# Mutating a nanobody against the NrdR ATP-cone domain

The target is the ATP-cone domain of the transcriptional repressor NrdR from Thermosipho melanesiensis.

Target sequence: VFVVKKDGKREKFDRAKILNGVMKACEKTNVTLEEIEKLVDDVVNDVQKSGNLEILTLEIGKLVMEKLKKLNGVAYVRFASVYKDFREIDQ

Starting nanobody, numbered sequentially rather than by an antibody scheme: EVQLVESGGGLVQTGDSLRLSCAASGSDISNFEAAWFRQAPGKQRELVARVTSSGRADYADFAKVRFTISRDTAKQTVYLQMSSLRPEDTAVYYCAVRGEFAAYWGQGTQVTVSS

Here is the predicted structure of the unmutated complex.
Amino acid sequence: VFVVKKDGKREKFDRAKILNGVMKACEKTNVTLEEIEKLVDDVVNDVQKSGNLEILTLEIGKLVMEKLKKLNGVAYVRFASVYKDFREIDQ
Amino acid sequence: EVQLVESGGGLVQTGDSLRLSCAASGSDISNFEAAWFRQAPGKQRELVARVTSSGRADYADFAKVRFTISRDTAKQTVYLQMSSLRPEDTAVYYCAVRGEFAAYWGQGTQVTVSS
Repeated sequence: VFVVKKDGKREKFDRAKILNGVMKACEKTNVTLEEIEKLVDDVVNDVQKSGNLEILTLEIGKLVMEKLKKLNGVAYVRFASVYKDFREIDQ
Repeated sequence: EVQLVESGGGLVQTGDSLRLSCAASGSDISNFEAAWFRQAPGKQRELVARVTSSGRADYADFAKVRFTISRDTAKQTVYLQMSSLRPEDTAVYYCAVRGEFAAYWGQGTQVTVSS
């Protein structure tokens, strides 16, 4: 599966980038590493089950946000801010 | 994955110029959006300037004339050139970059402008 970036460039799907982003969002929260790993595995499974050869970075971000919202509200807000105007992520 | 270190701050007088630098390490930030923020004592953090990966810059109103954001992709460094400094510019200045799934912040560099 290839990831299509905002600028149209393609990269091979990389679980580690997703994991690092979720871990960053969960800093100083009560979310455990085990919960983070489970969430990331669920995202990977959703991407693979879609059967698509390509997926947009934003689509992956939306999958992560859906799962984070159920897991921890603070982590959700932090992760979602990555996709907002830079001015808004200054919180 | 990405670490940011700001430098170039210090104590200067009204009217002076300073250039702040933000050095990135860990991963390539060439495709990241970059920004400078500042926070004065007792105030909320505010955007100063931002620059896209393609080089398009955008500024807060107070910065449009006096400040310039730029980047050097080869050195993985983001700059803020500040001129005609005023006491009101006294603040901690923070660098930030935004990647695909995360944003990263530096620890800040103090700029103090005396009369």

All structures and binding outcomes here are computed predictions, and none has been measured.

## E33I, R98W, F101E

Q: Tighter or looser binding after E33I, R98W and F101E?

A: Far looser than the starting design, by prediction. The binder's F101, in CDR3, normally nestles among target K17, I18, T57, I60 and F79, while its R98 hydrogen-bonds to the target backbone. The variant has no reliable pose, but burying glutamate in that largely hydrophobic pocket is plausibly costly.

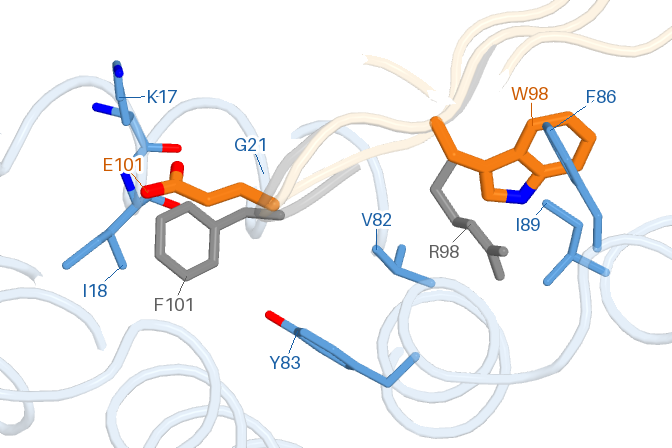
R98W and F101E overlaid on the starting pose near target I18, V82 and F86, with old side chains gray, new ones orange and target residues blue. Each close-up shows one of several predicted models, with close polar atoms joined by dashes; some don't hold up in repeat predictions, and the text doesn't count them.

## A35Q, R50F, F101M

Q: Could you tell me whether A35Q, R50F and F101M improve affinity?

A: No, predicted affinity drops sharply, and the pose becomes uncertain. Phenylalanine cannot reproduce the salt bridge from binder R50 to target D85, glutamine may crowd target F86, and flexible methionine may fill the pocket less well than a ring.

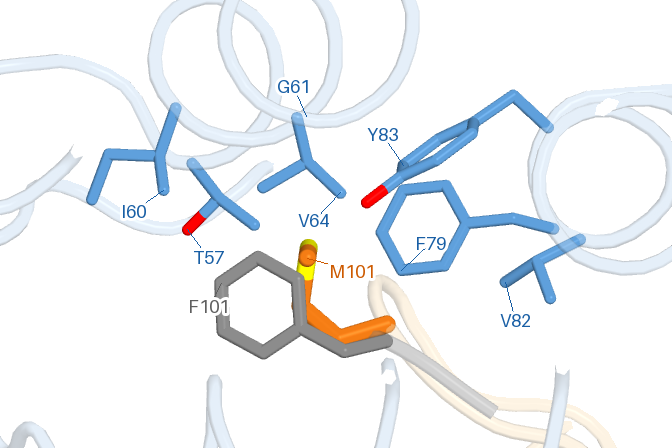
F101M overlaid on the starting pose near target T57, I60 and F79.

## V97I, G99D, F101W

Q: May I ask whether V97I, G99D and F101W weaken the binder's hold?

A: Yes, the modelled hold is greatly reduced. Binder V97 and G99 only graze target F86 and V82, respectively. All three mutations enlarge CDR3, so crowding is possible, though there is no dependable pose to confirm it.

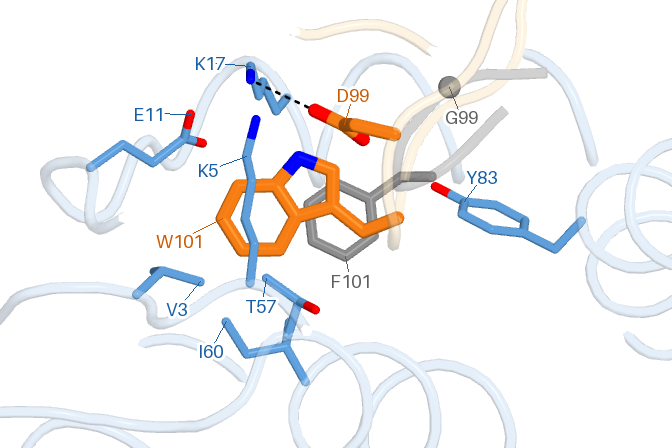
F101W and G99D with target K5, E11, K17 and Y83.

## A96P, G99I, F101N

Q: I'm tempted to skip A96P, G99I and F101N. Would I miss a better binder?

A: No, predicted binding declines steeply, with no clear placement on the target. Asparagine is small and polar for the pocket. Adding proline where binder A96 meets target F86, while removing a glycine, may also distort CDR3.

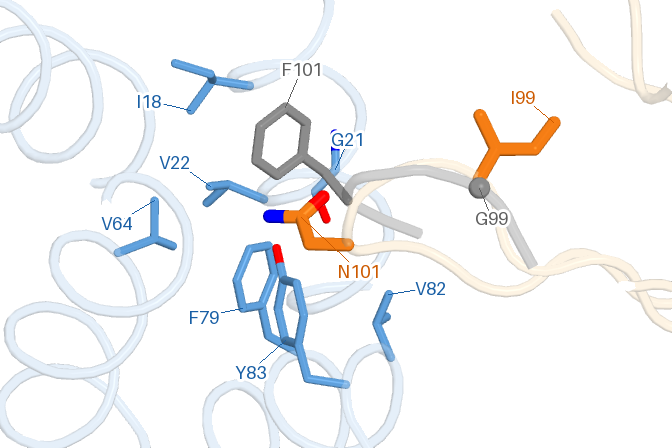
F101N and G99I overlaid on the starting pose near target I18, F79 and V82.

## N31K, R50L, F101V

Q: I'm curious: do N31K, R50L and F101V leave the target more firmly bound?

A: No, far less firmly in the prediction. The pose is unresolved, but valine probably underfills the pocket, and leucine cannot pair with target D85. N31K also puts a positive charge where CDR1 brushes target K5.

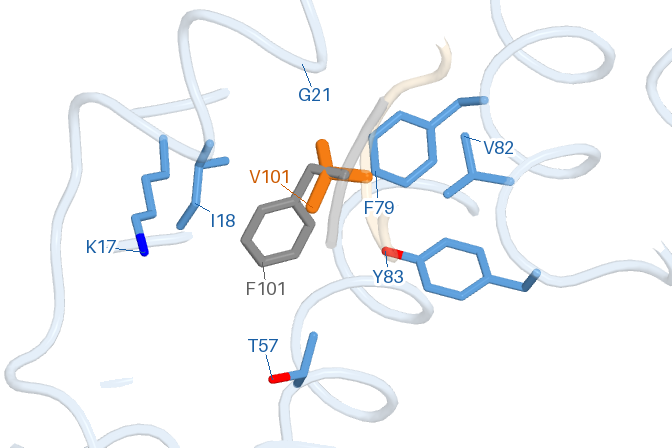
F101V overlaid on the starting pose near target K17, I18 and F79.

## N31K, R98V, E100Q

Q: If built, would the N31K, R98V, E100Q variant beat the incumbent?

A: Probably not; it is predicted to fall short. Even with the binder's F101 intact, no convincing pose emerges. Glutamine lacks the charge that E100 offers target K5 and K17, and valine cannot replace arginine's hydrogen bonds to the backbone of target V82 and K84.

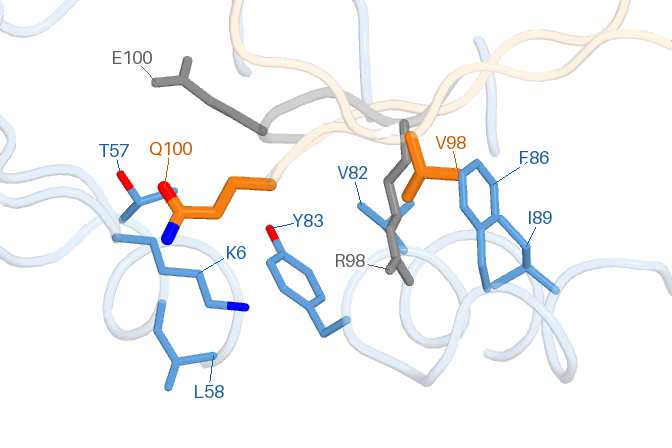
R98V and E100Q overlaid on the starting pose near target T57, V82 and F86.

## E33D, R98V, F101H

Q: Tighter or looser with E33D, R98V and F101H?

A: Much looser, as modelled. In the incumbent, E33 and R98 both lean on target F86. Shorter side chains may leave it exposed, and histidine may be too polar for the pocket, though the variant cannot be placed reliably.

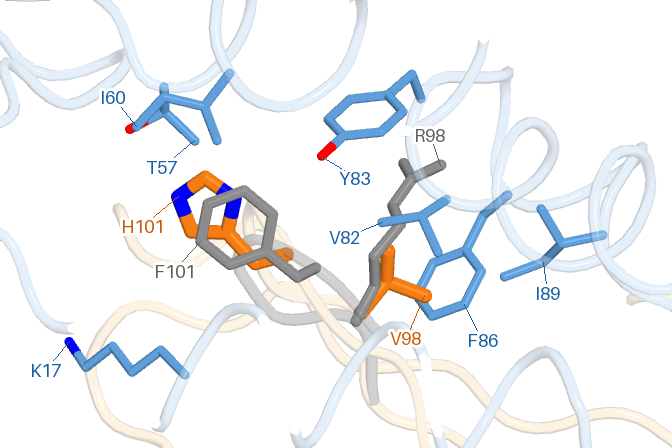
F101H and R98V overlaid on the starting pose near target I60, V82 and F86.

## E33L, R50K, E100Q

Q: Would you tell me whether E33L, R50K and E100Q raise affinity?

A: No, computed affinity falls a long way, and no trustworthy pose remains. Lysine preserves the charge facing target D85, but E100Q again removes the acid facing target K5 and K17. That makes it a suspect, although it is never tested alone.

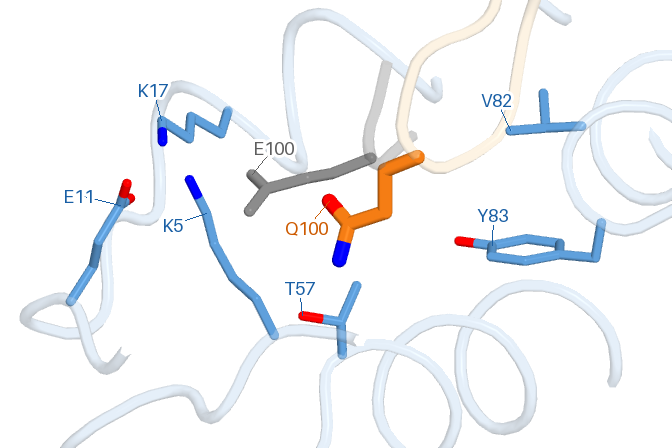
E100Q overlaid on the starting pose near target K5, E11 and K17.

## S30D, A34P, S53G

Q: If you don't mind my asking, do S30D, A34P and S53G reduce the hold?

A: No, the predicted hold is about the same, and the starting design stays the incumbent. Binder positions 30 and 53 make no lasting contact before or after, and proline skims target F86 as alanine does. Binder E33 and A102 lose their packing at little apparent cost.

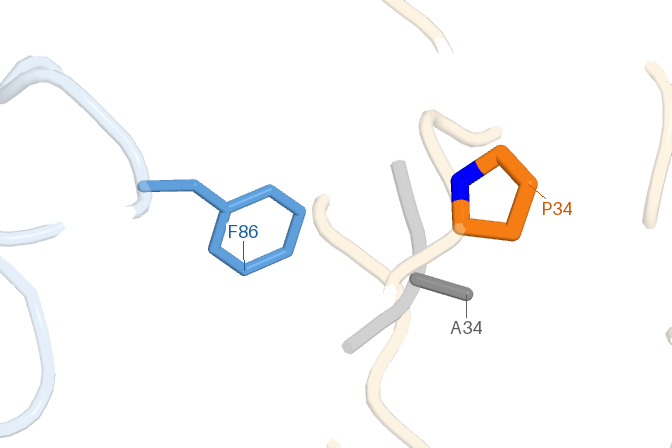
A34P beside target F86.

## N31D, R50W, E100D

Q: Would dropping N31D, R50W and E100D from the panel mean missing a better binder?

A: Yes, this variant is predicted to bind better and becomes the incumbent. Binder D31 turns a glancing contact with target K5 into a salt bridge, despite nearby target E11. The shorter D100 keeps the bridges to target K5 and K17, while W50 gives up the bridge to target D85 but still rests against F86.

Binder E33 now pairs with target K6, and binder D58 with target R87. Removing R50's repulsion with R87 may help, but the three mutations share the credit.

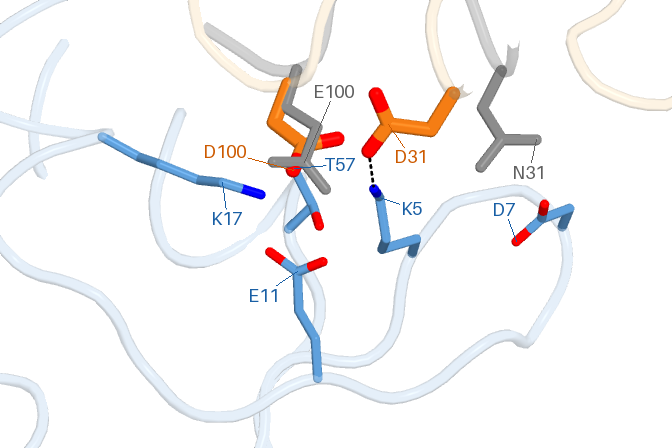
E100D and N31D with target K5, E11 and K17.

## S53T, Y59D, A102V

Q: I'd appreciate your insight: do S53T, Y59D and A102V grip the target more firmly than the new incumbent?

A: Yes, far more firmly by prediction, and all three carry forward. Valine keeps alanine's contact with target K24, perhaps covering more of the lysine's hydrocarbon stem. Binder position 53 still only brushes target D7, and 59 has no steady partner.

These local contacts hardly explain so large a gain, but the pose also shifts. Binder E1 now forms a salt bridge with target K24, and binder R45 with target D85, while D31 loses its bridge to target K5.

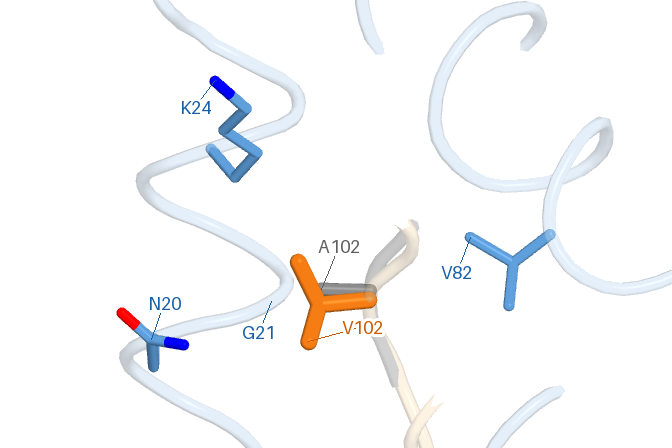
A102V with target N20, G21 and K24.

## E33Q, F101W, Y104W

Q: Assuming it were made, would the E33Q, F101W, Y104W variant outdo the incumbent?

A: Probably not; its expected binding falls far short. W101 keeps the pocket contacts and even adds hydrogen bonds to target Y83 and the T57 backbone. However, Q33 loses the salt bridge to target K6, and W104 loses tyrosine's hydrogen bond to target N20. Those losses may outweigh any gain in the pocket.

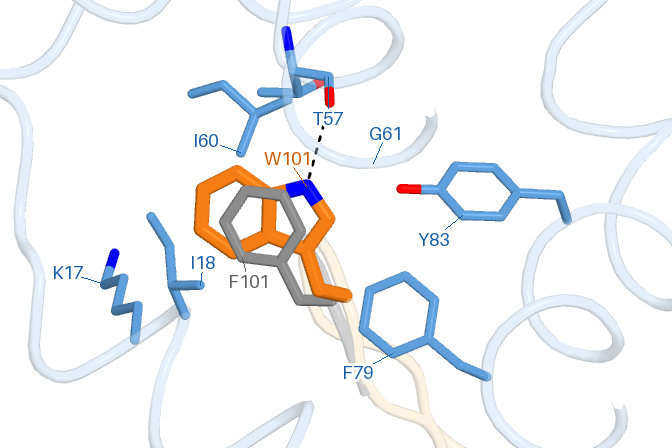
F101W with target I18, T57, F79 and Y83.

## W50Y, V102L, Y104I

Q: Tighter or looser after W50Y, V102L and Y104I?

A: Far looser, the prediction says. Leucine reaches target G21 as well as K24, but Y50 loses tryptophan's packing against target I89, and I104 cannot hydrogen-bond to target N20. The pose moves, and the salt bridges from binder E1 and R45 disappear.

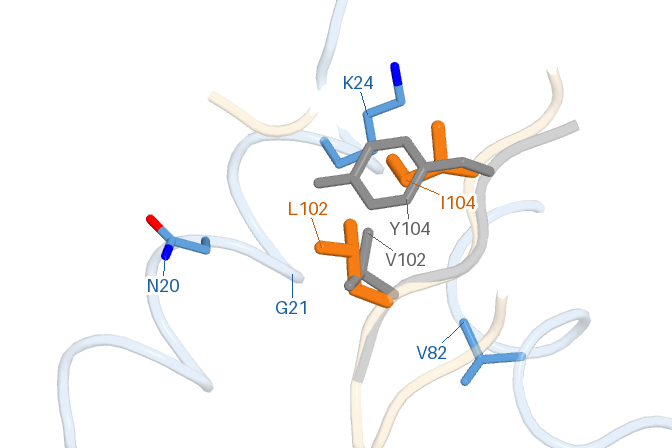
V102L and Y104I with target N20, G21 and K24.

## F101P, A103P, Y104D

Q: Could you say whether F101P, A103P and Y104D improve affinity?

A: No, predicted affinity plunges, leaving no credible pose. The variant removes the rings that fill the pocket and lie against target K24. Two prolines, one where A103 meets target F86, probably reshape CDR3 too.

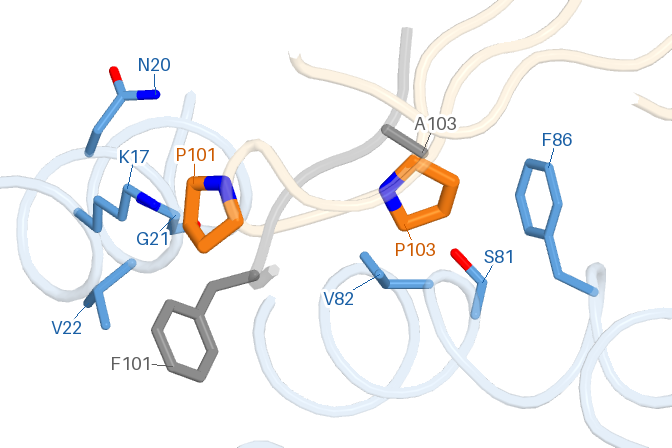
F101P and A103P overlaid on the incumbent's pose near target K17, V82 and F86.

## W50R, T53S, D100E

Q: Might I ask whether W50R, T53S and D100E loosen the hold?

A: Yes, the computed hold is much weaker with these starting residues restored. E100 keeps the same salt bridges, and position 53 stays peripheral. R50 loses the packing against target I89, and the bridge from binder R45 to target D85 goes too, so position 50 seems the likeliest cause.

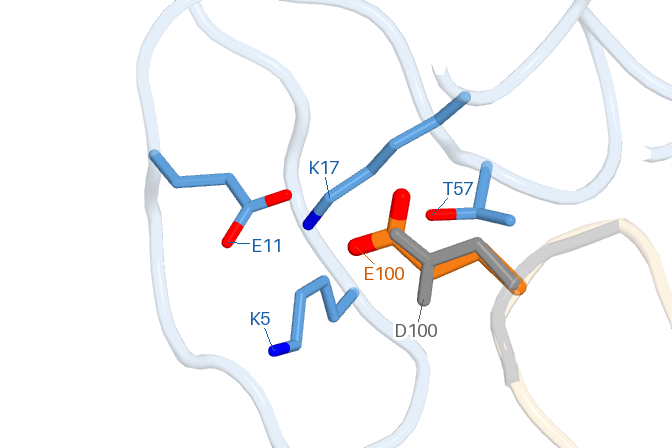
D100E with target K5, E11, K17 and T57.

## W50R, A57T, R98K

Q: I'm inclined to drop W50R, A57T and R98K. Would I lose a better binder?

A: No, modelled binding declines heavily. Here R50 does reach target I89, and binder position 57 stays clear of the target. K98 still lies against target V82 and F86, but loses arginine's hydrogen bond to the V82 backbone and its salt bridge to target D90. Positive charge alone seems insufficient there.

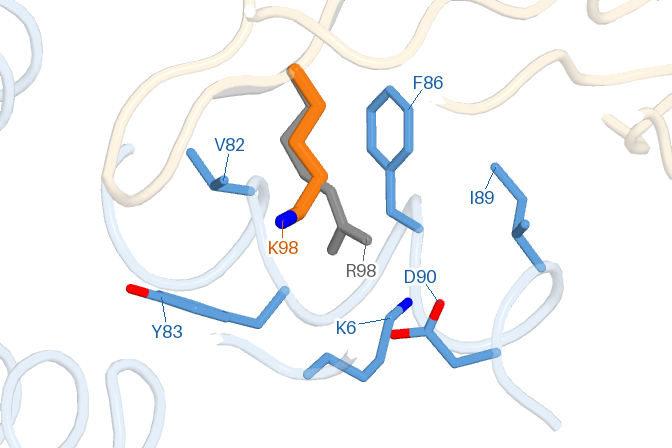
R98K with target V82, F86 and D90.

## W50R, A57T, V102I

Q: Would a variant with W50R, A57T and V102I beat the incumbent?

A: Probably not; predicted binding is weaker. I102 adds contact with target G21, while R50 trades packing against target I89 for a hydrogen bond to the F86 backbone and sits near positively charged target K6. The drop is smaller than in the previous variant, which suggests that R98K hurts, V102I helps, or both.

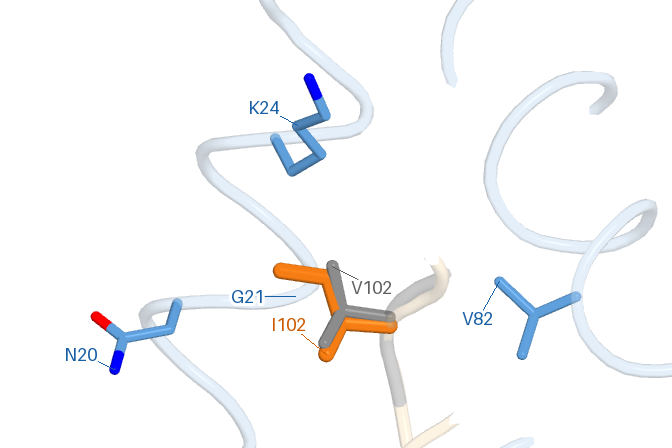
V102I with target N20, G21 and K24.

## The design with N31D, R50W, S53T, Y59D, E100D and A102V

The best design carries these six mutations. It has a confidently modelled interface and is predicted to bind far better than the start.

Final sequence: EVQLVESGGGLVQTGDSLRLSCAASGSDISDFEAAWFRQAPGKQRELVAWVTTSGRADDADFAKVRFTISRDTAKQTVYLQMSSLRPEDTAVYYCAVRGDFVAYWGQGTQVTVSS

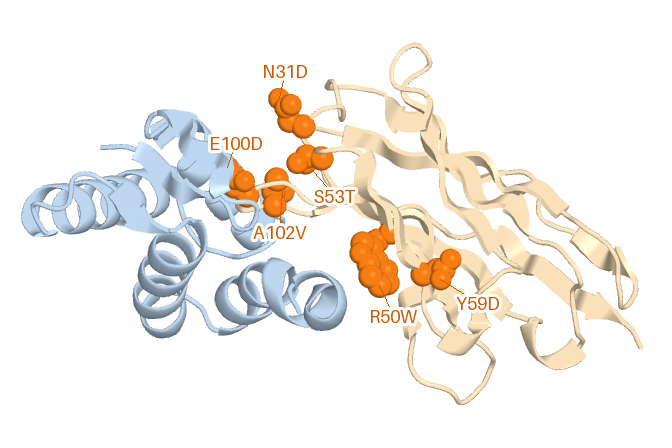
The final complex, with the target pale blue, the binder pale orange and the mutated side chains as orange spheres.

## What this target wants

The predictions favor an interface built around CDR3. Phenylalanine at 101 fills the pocket lined by target I18, I60 and F79, an acid at 100 pairs with target K5 and K17, and arginine at 98 engages target V82, F86 and D90. Valine at 102 and tyrosine at 104 cover target K24, with the tyrosine also hydrogen-bonding to target N20.

Outside that loop, they favor tryptophan at 50 against target I89 and glutamate at 33 facing target K6. The framework contributes too: F37 and W105 flank target F86, while E1 and R45 add salt bridges.

The predictions argue against replacing F101 or R98, neutralizing position 100, giving up Y104's hydrogen bond or restoring arginine at 50. Because every variant changes three residues together, each of these single-position preferences remains an inference.